Scientist: The target is cutinase from Cordyceps: MKKFNTIPFLLAAVFALDGYCDSAQNTCSGLSRPVAVSAEFSTGGCREIILLFTRGTLEPRNLGLVVGRELSRSLKERYGEATVATEGVEYPAVEETNLLPGGGDPAGVAELTRLIVNSTAECPGSKIIVSGYSQGAAITHRAVEKLPFNTMEKLTAVVTFGDTRNKQDNGTIPNFPTNKTLVICNQADAVCNGTLDILAAHMDYDRRVPEALCFISKQIQGY

The starting minibinder is: MDKKFQKYLDEYNQNMELLAKSKGDKEKRRELMQYIYALAVKMQKIMLKLLQKAKKNNPEYKEEAEEAEDIFEEVTEDYFEARKKSGKE

Here is the predicted structure of the unmutated complex.
Amino acid sequence: MKKFNTIPFLLAAVFALDGYCDSAQNTCSGLSRPVAVSAEFSTGGCREIILLFTRGTLEPRNLGLVVGRELSRSLKERYGEATVATEGVEYPAVEETNLLPGGGDPAGVAELTRLIVNSTAECPGSKIIVSGYSQGAAITHRAVEKLPFNTMEKLTAVVTFGDTRNKQDNGTIPNFPTNKTLVICNQADAVCNGTLDILAAHMDYDRRVPEALCFISKQIQGY
Amino acid sequence: MDKKFQKYLDEYNQNMELLAKSKGDKEKRRELMQYIYALAVKMQKIMLKLLQKAKKNNPEYKEEAEEAEDIFEEVTEDYFEARKKSGKE
Repeated sequence: MKKFNTIPFLLAAVFALDGYCDSAQNTCSGLSRPVAVSAEFSTGGCREIILLFTRGTLEPRNLGLVVGRELSRSLKERYGEATVATEGVEYPAVEETNLLPGGGDPAGVAELTRLIVNSTAECPGSKIIVSGYSQGAAITHRAVEKLPFNTMEKLTAVVTFGDTRNKQDNGTIPNFPTNKTLVICNQADAVCNGTLDILAAHMDYDRRVPEALCFISKQIQGY
Repeated sequence: MDKKFQKYLDEYNQNMELLAKSKGDKEKRRELMQYIYALAVKMQKIMLKLLQKAKKNNPEYKEEAEEAEDIFEEVTEDYFEARKKSGKE
């Protein structure tokens, strides 16, 4: 079963350690590297903090390259690796589903919805963070907006990056409290203004992770 | 390896080399990035088909699907890095 669909978790952890920057003679971040594939809630159950992350178009499964790996790494650095469970949403991440009504792949919307419902029901003491980049942000909008109220209120925070539905949804996640929402859009990222024009600013979100972490920390504490 | 996947990978690599030689030519770089993106999209579709075949318990496709996935990860890492460095287009 796991052999057909994923790289073993132990190998991914080894890759995270290999992120150390010895070859550059530069002090790089990191005794831990961003992990590419993570299904820690599905395979390990509840942790104190659960990150459900949806990657963007063309990104490799399941956390992608632009921001998901760094967001997960930074949460684990702040709170401890055993405290945080990261789950990447499995969906194809193909280009053409950006053009659908709602801006995202219905398979991704269904899978994210399933993960939200299961994590909030199974883990009532957990802080649930939902986050998405590019098409994954649109998927986040569509999944969260349709949640039953009692499930929706259990979410701690929703954070989007390079949000392809930011303009269309007026800087919000429909039906979700704005004080639990953070939309991160680089000034020069045209997708945040209602286009699908992919510019360099659309790839530059690692540097915005400290802002996301600050917001998430406040929400965890109950701000 | 799937023959179309290998063909697109060969074209991808050739165009990445052309991209490396095109510094300062903004229009040529934009055209190359568009074509490289289209090749990556085609490779992704083949990779996803191989993964689906491997999932249906076809062990002859498991090794091929894993290899395609590893290659595609490198392709996309290079593409996203190049796009970030190239600026707008």

All structures and binding effects here are computed, not measured.

The first mutant has Tyr37→Ser and Leu48→Ile in helix 2, and Lys62→Asn in helix 3. Tyr37 touches the target's Leu58 and hydrogen-bonds to its Glu95, Leu48 grazes its Pro92 and Val94, and Lys62 has no lasting contact. Is this a stronger or weaker candidate?

Colleague: Far weaker, by prediction, with no reliable placement on the target. Serine may be too short to reach Glu95, though any of these changes could contribute.

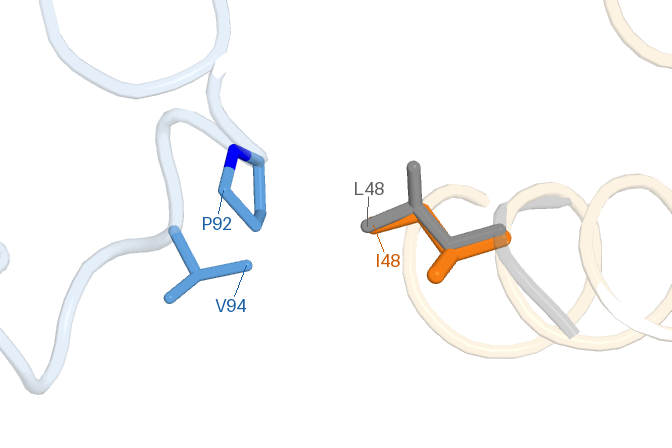
Leu48→Ile overlaid on the parent's pose by Pro92 and Val94, with the old side chain gray, the new orange and target residues blue. These views use one predicted model apiece and draw its polar contacts as dashes; the description keeps to bonds found in a majority of the models.

Scientist: In helix 3, Glu69 just brushes the target's Arg61. Does Glu69→Phe tighten or loosen the modelled complex?

Colleague: It loosens it greatly, leaving no dependable pose. So faint a contact hardly explains that, though negative charge near Arg61 may help.

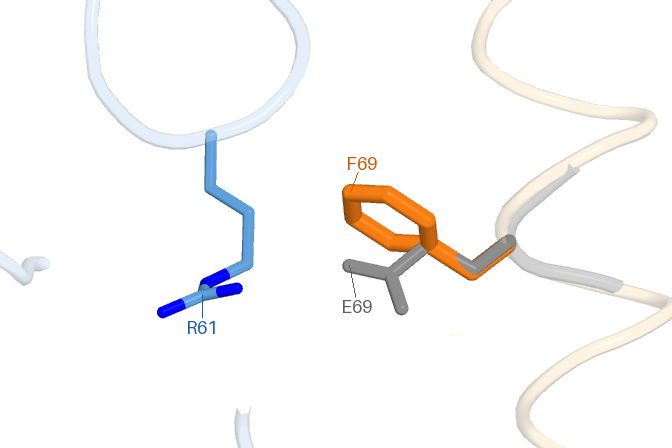
Glu69→Phe overlaid on the parent's pose, near the target's Arg61.

Scientist: Gln44, in helix 2, touches the target's Leu58 and hydrogen-bonds to its Pro92 and Ala93 backbone. Glu77, in helix 3, meets its Leu65 and Arg69. Is predicted binding better with Gln44→Tyr, Lys62→Ser and Glu77→Val?

Colleague: No, far worse, with no settled pose. Tyrosine probably cannot reproduce glutamine's backbone bonds, and valine cannot pair with Arg69, but neither effect is isolated.

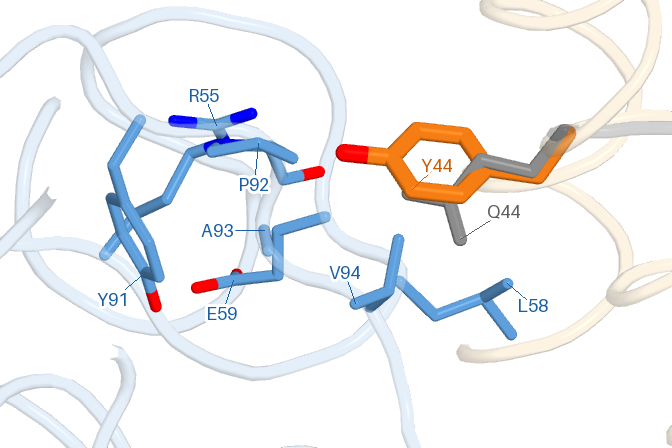
Gln44→Tyr overlaid on the parent's pose, near the target's Leu58, Pro92, Ala93 and Val94.

Scientist: Do Tyr37→Arg, Glu67→Asp and Ile71→Val compromise predicted binding? The latter two sites, in helix 3, have no regular target contact.

Colleague: No, they improve it, and this mutant becomes the parent sequence. Arg37 forms a salt bridge with the target's Glu95 where tyrosine offered a hydrogen bond. That is the likeliest cause, as the other sites remain uninvolved.

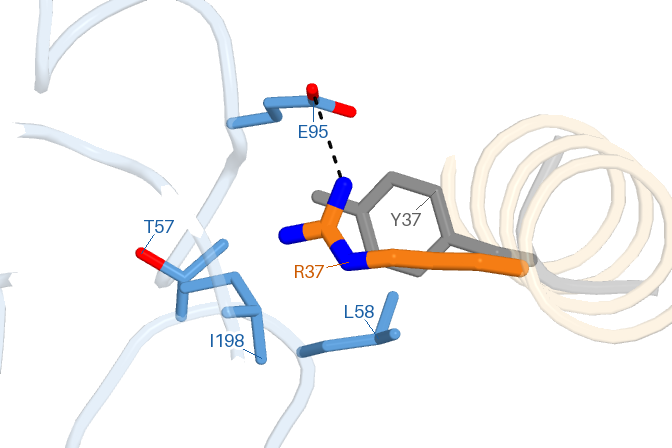
Tyr37→Arg with the target's Thr57, Leu58, Glu95 and Ile198.

Scientist: What is the impact of Asp70→Glu, Glu74→Tyr and Tyr79→Phe in helix 3? Only Tyr79 holds a target contact, with Leu58.

Colleague: Predicted binding strength drops sharply, and no trustworthy pose emerges. The contacts don't explain why.

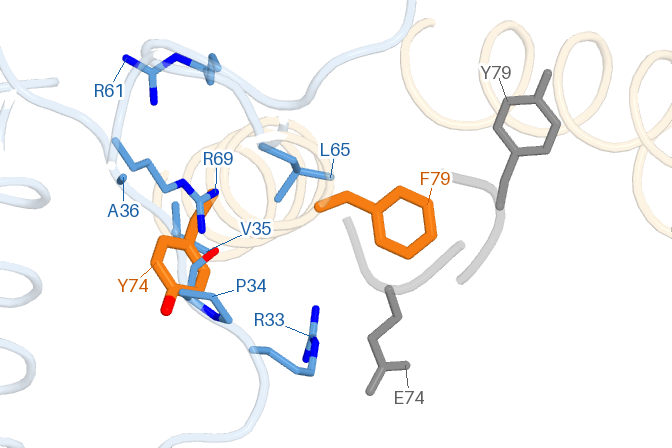
Tyr79→Phe and Glu74→Tyr overlaid on the parent's pose, with target residues including Arg61, Leu65 and Arg69.

Scientist: Arg83, in helix 3, hydrogen-bonds to the target's Ile198 backbone and rests against its Met203. Would Arg83→His make a stronger or weaker candidate?

Colleague: Much weaker, it seems, since no convincing complex is predicted. In this setting, the shorter histidine may fail to replace arginine's hold.

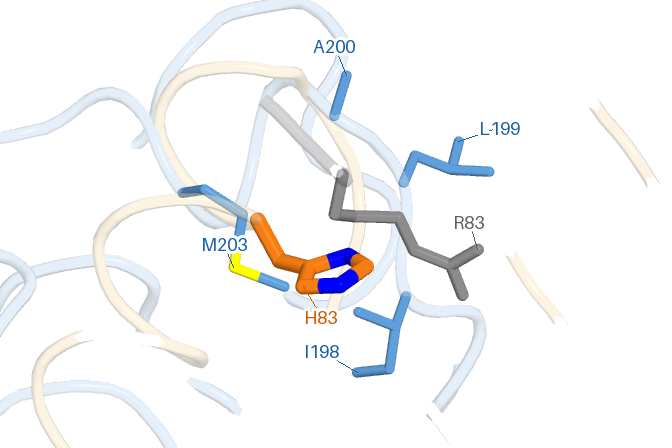
Arg83→His overlaid on the parent's pose, by the target's Ile198, Leu199, Ala200 and Met203.

Scientist: Phe72, in helix 3, lies against the target's Leu58. Does Phe72→Tyr tighten or loosen the modelled complex?

Colleague: It tightens it, so the change is carried forward. The ring keeps its contact, while the added hydroxyl hydrogen-bonds to Leu58's backbone, probably anchoring that loop.

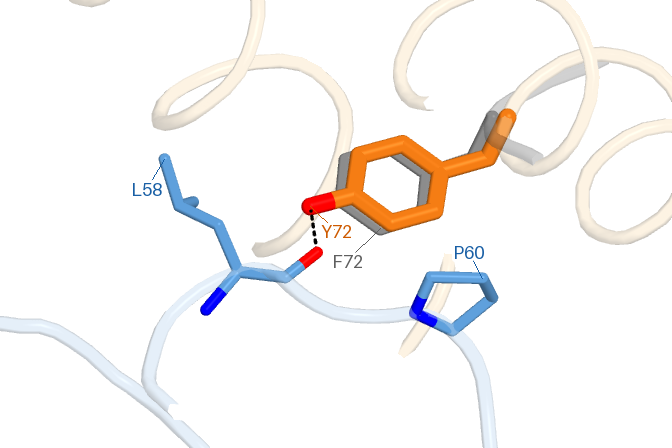
Phe72→Tyr with the target's Leu58 and Pro60.

Scientist: With Tyr72 in place, is predicted binding better when Arg83→His replaces the arginine by the target's Ile198 and Met203?

Colleague: No, far worse. The binder shifts and His83 finds no stable contact. Arg37 and Val41 leave the target's Leu58, and Glu69 leaves its Arg61, suggesting that position 83 helps seat the whole binder.

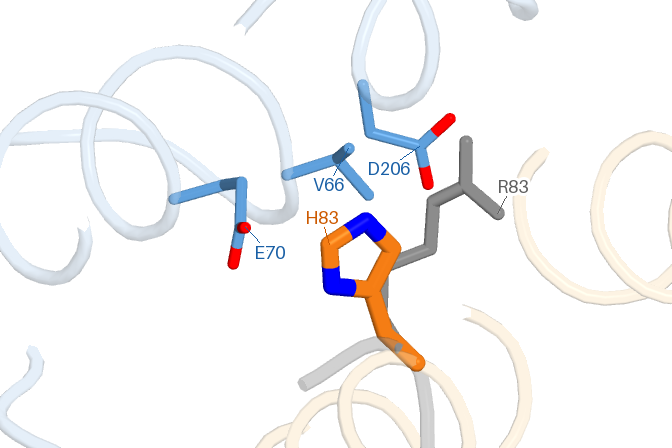
Arg83→His with the old binder overlaid on the new pose, near the target's Val66, Glu70 and Asp206.

Scientist: In helix 2, Val41 touches the target's Leu58, while Leu51 has no steady partner. Do Val41→Ser and Leu51→Lys, together with Arg83→Met, compromise predicted binding?

Colleague: No, it's an improvement, and all three enter the parent sequence. Met83 gives up the backbone bond but nestles against the target's Ile198, Leu199, Ala200 and Met203, while Leu48 gains its Pro92 and Tyr79 its Met203. That nonpolar burial plausibly outweighs Ser41's faint contacts and Lys51's like charge near the target's Arg61.

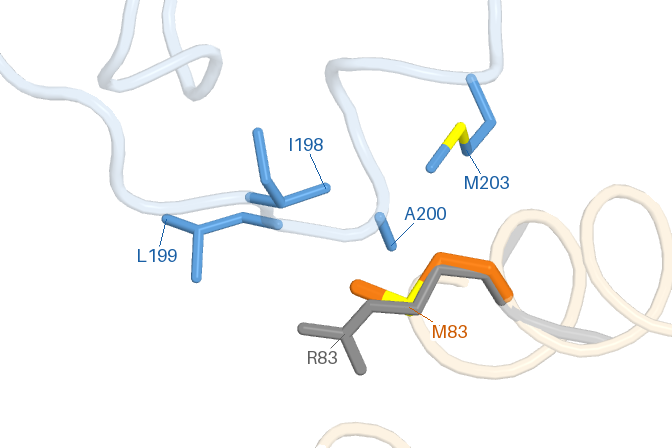
Arg83→Met with the target's Ile198, Leu199, Ala200 and Met203.

Scientist: In helix 3, Glu73 touches the target's Pro60 and pairs with its Arg69; Lys84 touches its Met203 and pairs with its Asp204. What do Lys51→Trp, Glu73→Ile and Lys84→Arg do?

Colleague: Predicted binding strength is about the same, so the parent sequence stays. Both salt bridges go, though Ile73 and Arg84 keep their packing. Trp51 makes no contact, and removing the repulsion with Arg61 may offset the losses.

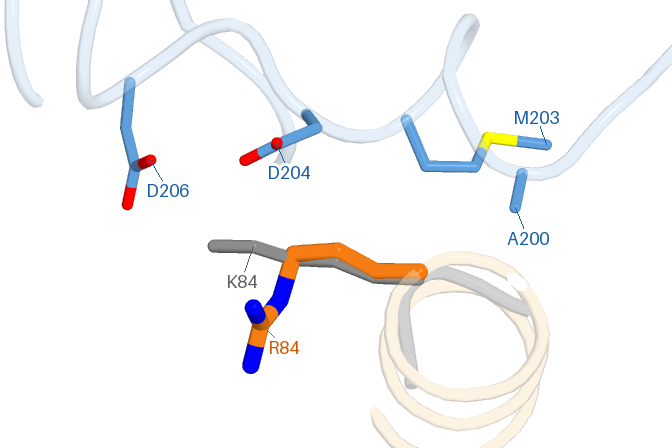
Lys84→Arg with the target's Ala200, Met203, Asp204 and Asp206.

Scientist: Would Arg30→Lys, Gln44→Asp and Glu73→His make a stronger or weaker candidate? Arg30, in helix 2, has no target partner; Gln44 now also touches the target's Val94.

Colleague: Far weaker in the prediction. Asp44 keeps only Leu58, and His73 loses Arg69. Since the previous mutant tolerates losing that salt bridge, I suspect the missing backbone bonds to Pro92 and Ala93.

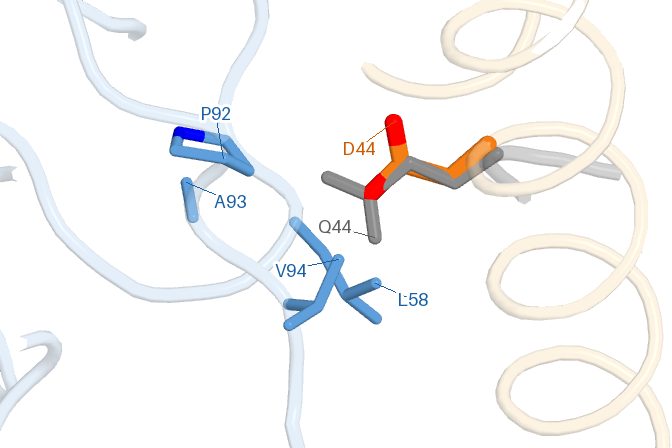
Gln44→Asp with the target's Leu58, Pro92, Ala93 and Val94.

Scientist: Arg37 now reaches the target's Leu58, Ile198 and Glu95, Tyr72 bonds to its Leu58, and Thr76, in helix 3, skims its Leu58, Pro60 and Leu65. Do Arg37→Val, Tyr72→Ala and Thr76→Ile tighten or loosen the modelled complex?

Colleague: They loosen it greatly. Val37 only grazes Leu58, and Ala72 loses contact. Ile76 does sit against Leu58, but apparently cannot replace the lost salt bridge and hydrogen bond.

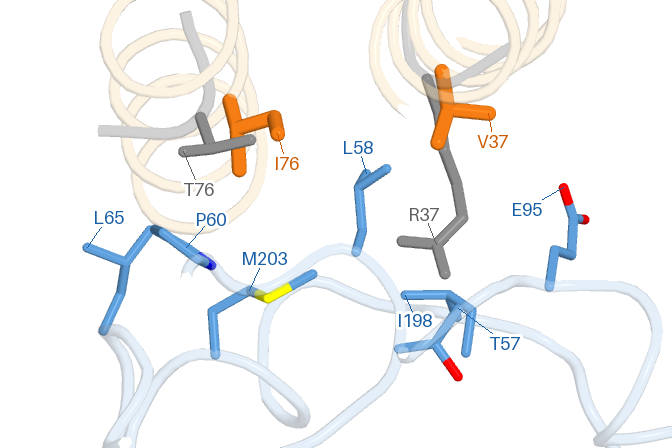
Arg37→Val and Thr76→Ile with target residues including Leu58, Pro60, Leu65 and Glu95.

Scientist: Is predicted binding better with Tyr35→Lys, Thr76→Ser and Met83→His? Tyr35, in helix 2, has no target contact, while Met83 covers the target's Ile198 to Ala200 and Met203.

Colleague: No, about the same, and the parent sequence stands. Ser76 hydrogen-bonds to the target's Leu58 backbone. His83 keeps methionine's contacts and bonds to Ile198's backbone, so histidine's fit here seems to depend on the surrounding sequence.

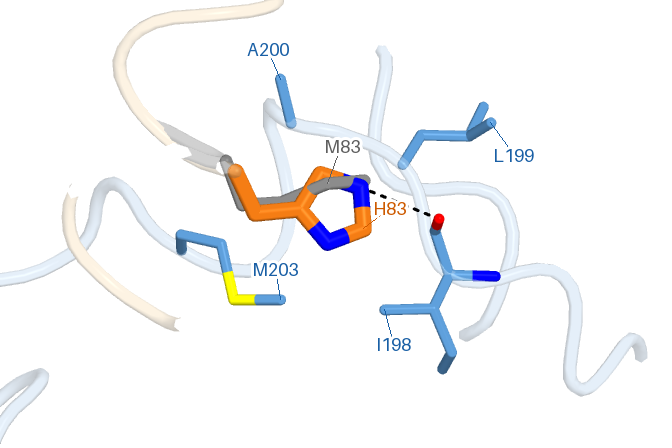
Met83→His with the target's Ile198, Leu199, Ala200 and Met203.

Scientist: Phe80, in helix 3, spans the target's Leu58, Glu59, Leu65, Val66 and Met203, and Ser41 brushes its Leu58 and Glu95. Do Ser41→Ala, Gln44→Met and Phe80→Val compromise predicted binding?

Colleague: Yes, they do. Ala41 meets Leu58, but Val80 reaches only Val66 and Met203, and Met44 makes no backbone bonds. An underfilled hydrophobic patch and those missing bonds could both matter.

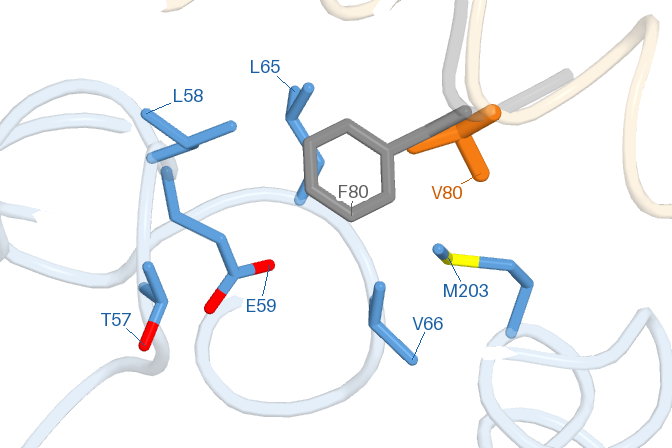
Phe80→Val with target residues including Leu58, Leu65, Val66 and Met203.

Scientist: What is the impact of Glu77→Trp, Met83→Gln and Lys84→His? Glu77 now touches just Leu65 on the target, and Lys84 still pairs with its Asp204.

Colleague: Predicted binding strength decreases. Trp77 adds the target's Arg33, but Gln83 covers less nonpolar surface despite bonding to Ile198's backbone, and His84 trades the salt bridge for a hydrogen bond. Those trades may explain the decline.

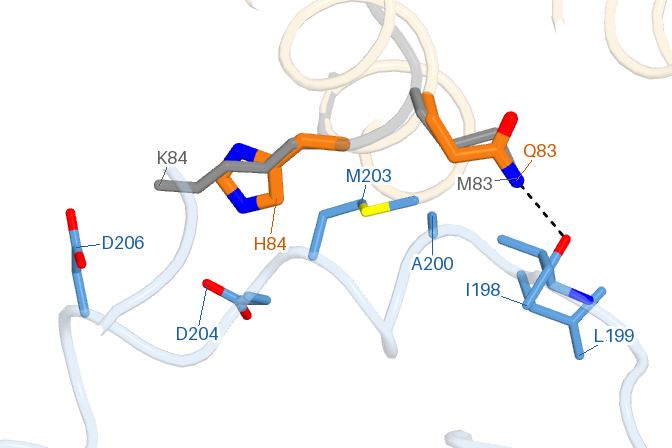
Lys84→His and Met83→Gln with target residues including Ile198, Leu199, Met203 and Asp204.

Scientist: Ser86, in helix 3, lightly touches the target's Ala200. Would Gln44→Met, Lys84→Pro and Ser86→Tyr make a stronger or weaker candidate?

Colleague: Weaker, the model suggests. Met44 again lacks the backbone bonds, and Tyr86 finds no partner. Pro84 loses the target's Asp204, although Lys88 picks it up. Proline may also distort the helix, as Met83 slips off the target's Ile198 and Leu199.

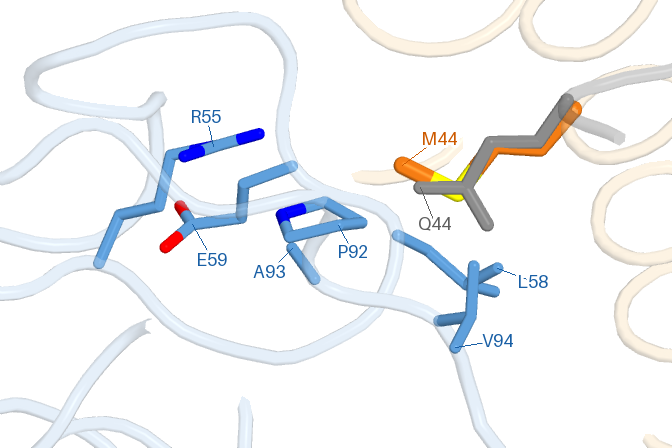
Gln44→Met with target residues including Leu58, Pro92, Ala93 and Val94.

Scientist: In helix 2, Ala40 grazes the target's Leu58 and Lys45 pairs with its Glu96. Do Ala40→Met, Lys45→Asn and Met83→Trp tighten or loosen the modelled complex?

Colleague: They loosen it. Met40 gains nothing, Asn45 offers Glu96 only a hydrogen bond, and Trp83 misses the target's Ile198. Tyr79 also leaves its Met203, perhaps displaced by tryptophan's bulk.

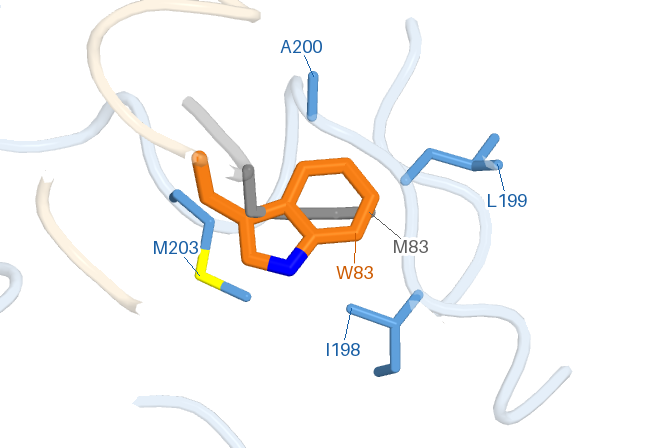
Met83→Trp with the target's Ile198, Leu199, Ala200 and Met203.

Scientist: Which design comes out best?

Colleague: The one carrying Tyr37→Arg, Val41→Ser, Leu51→Lys, Glu67→Asp, Ile71→Val, Phe72→Tyr and Arg83→Met. It is predicted to bind far better than the start, with a confidently modelled interface: MDKKFQKYLDEYNQNMELLAKSKGDKEKRRELMQYIRALASKMQKIMLKLKQKAKKNNPEYKEEAEDAEDVYEEVTEDYFEAMKKSGKE

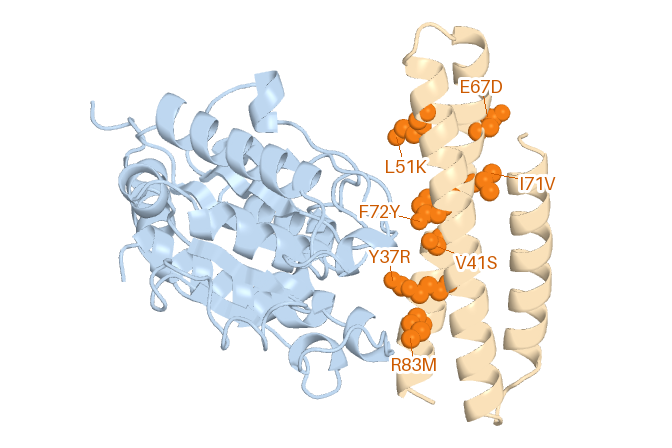
The final complex, with the target pale blue, the binder pale orange and changed side chains as orange spheres.

Scientist: So what does this target want from a binder?

Colleague: The predictions favor surrounding the target's Leu58 loop, with the binder's Tyr72 bonding to its backbone and a large aromatic at 80 reaching across to the target's Leu65, Val66 and Met203. They favor glutamine at 44 for the target's Pro92 and Ala93 backbone, and methionine at 83 for its nonpolar Ile198 to Met203 patch, where histidine suits only some backgrounds. Long positive side chains at 37, 45 and 84 complement the target's Glu95, Glu96 and Asp204, although the last salt bridge may be dispensable.

They disfavor phenylalanine at 69 and, less certainly because those changes come in groups, small residues at 37, 72 or 80, replacing Gln44, tryptophan at 83 and proline at 84.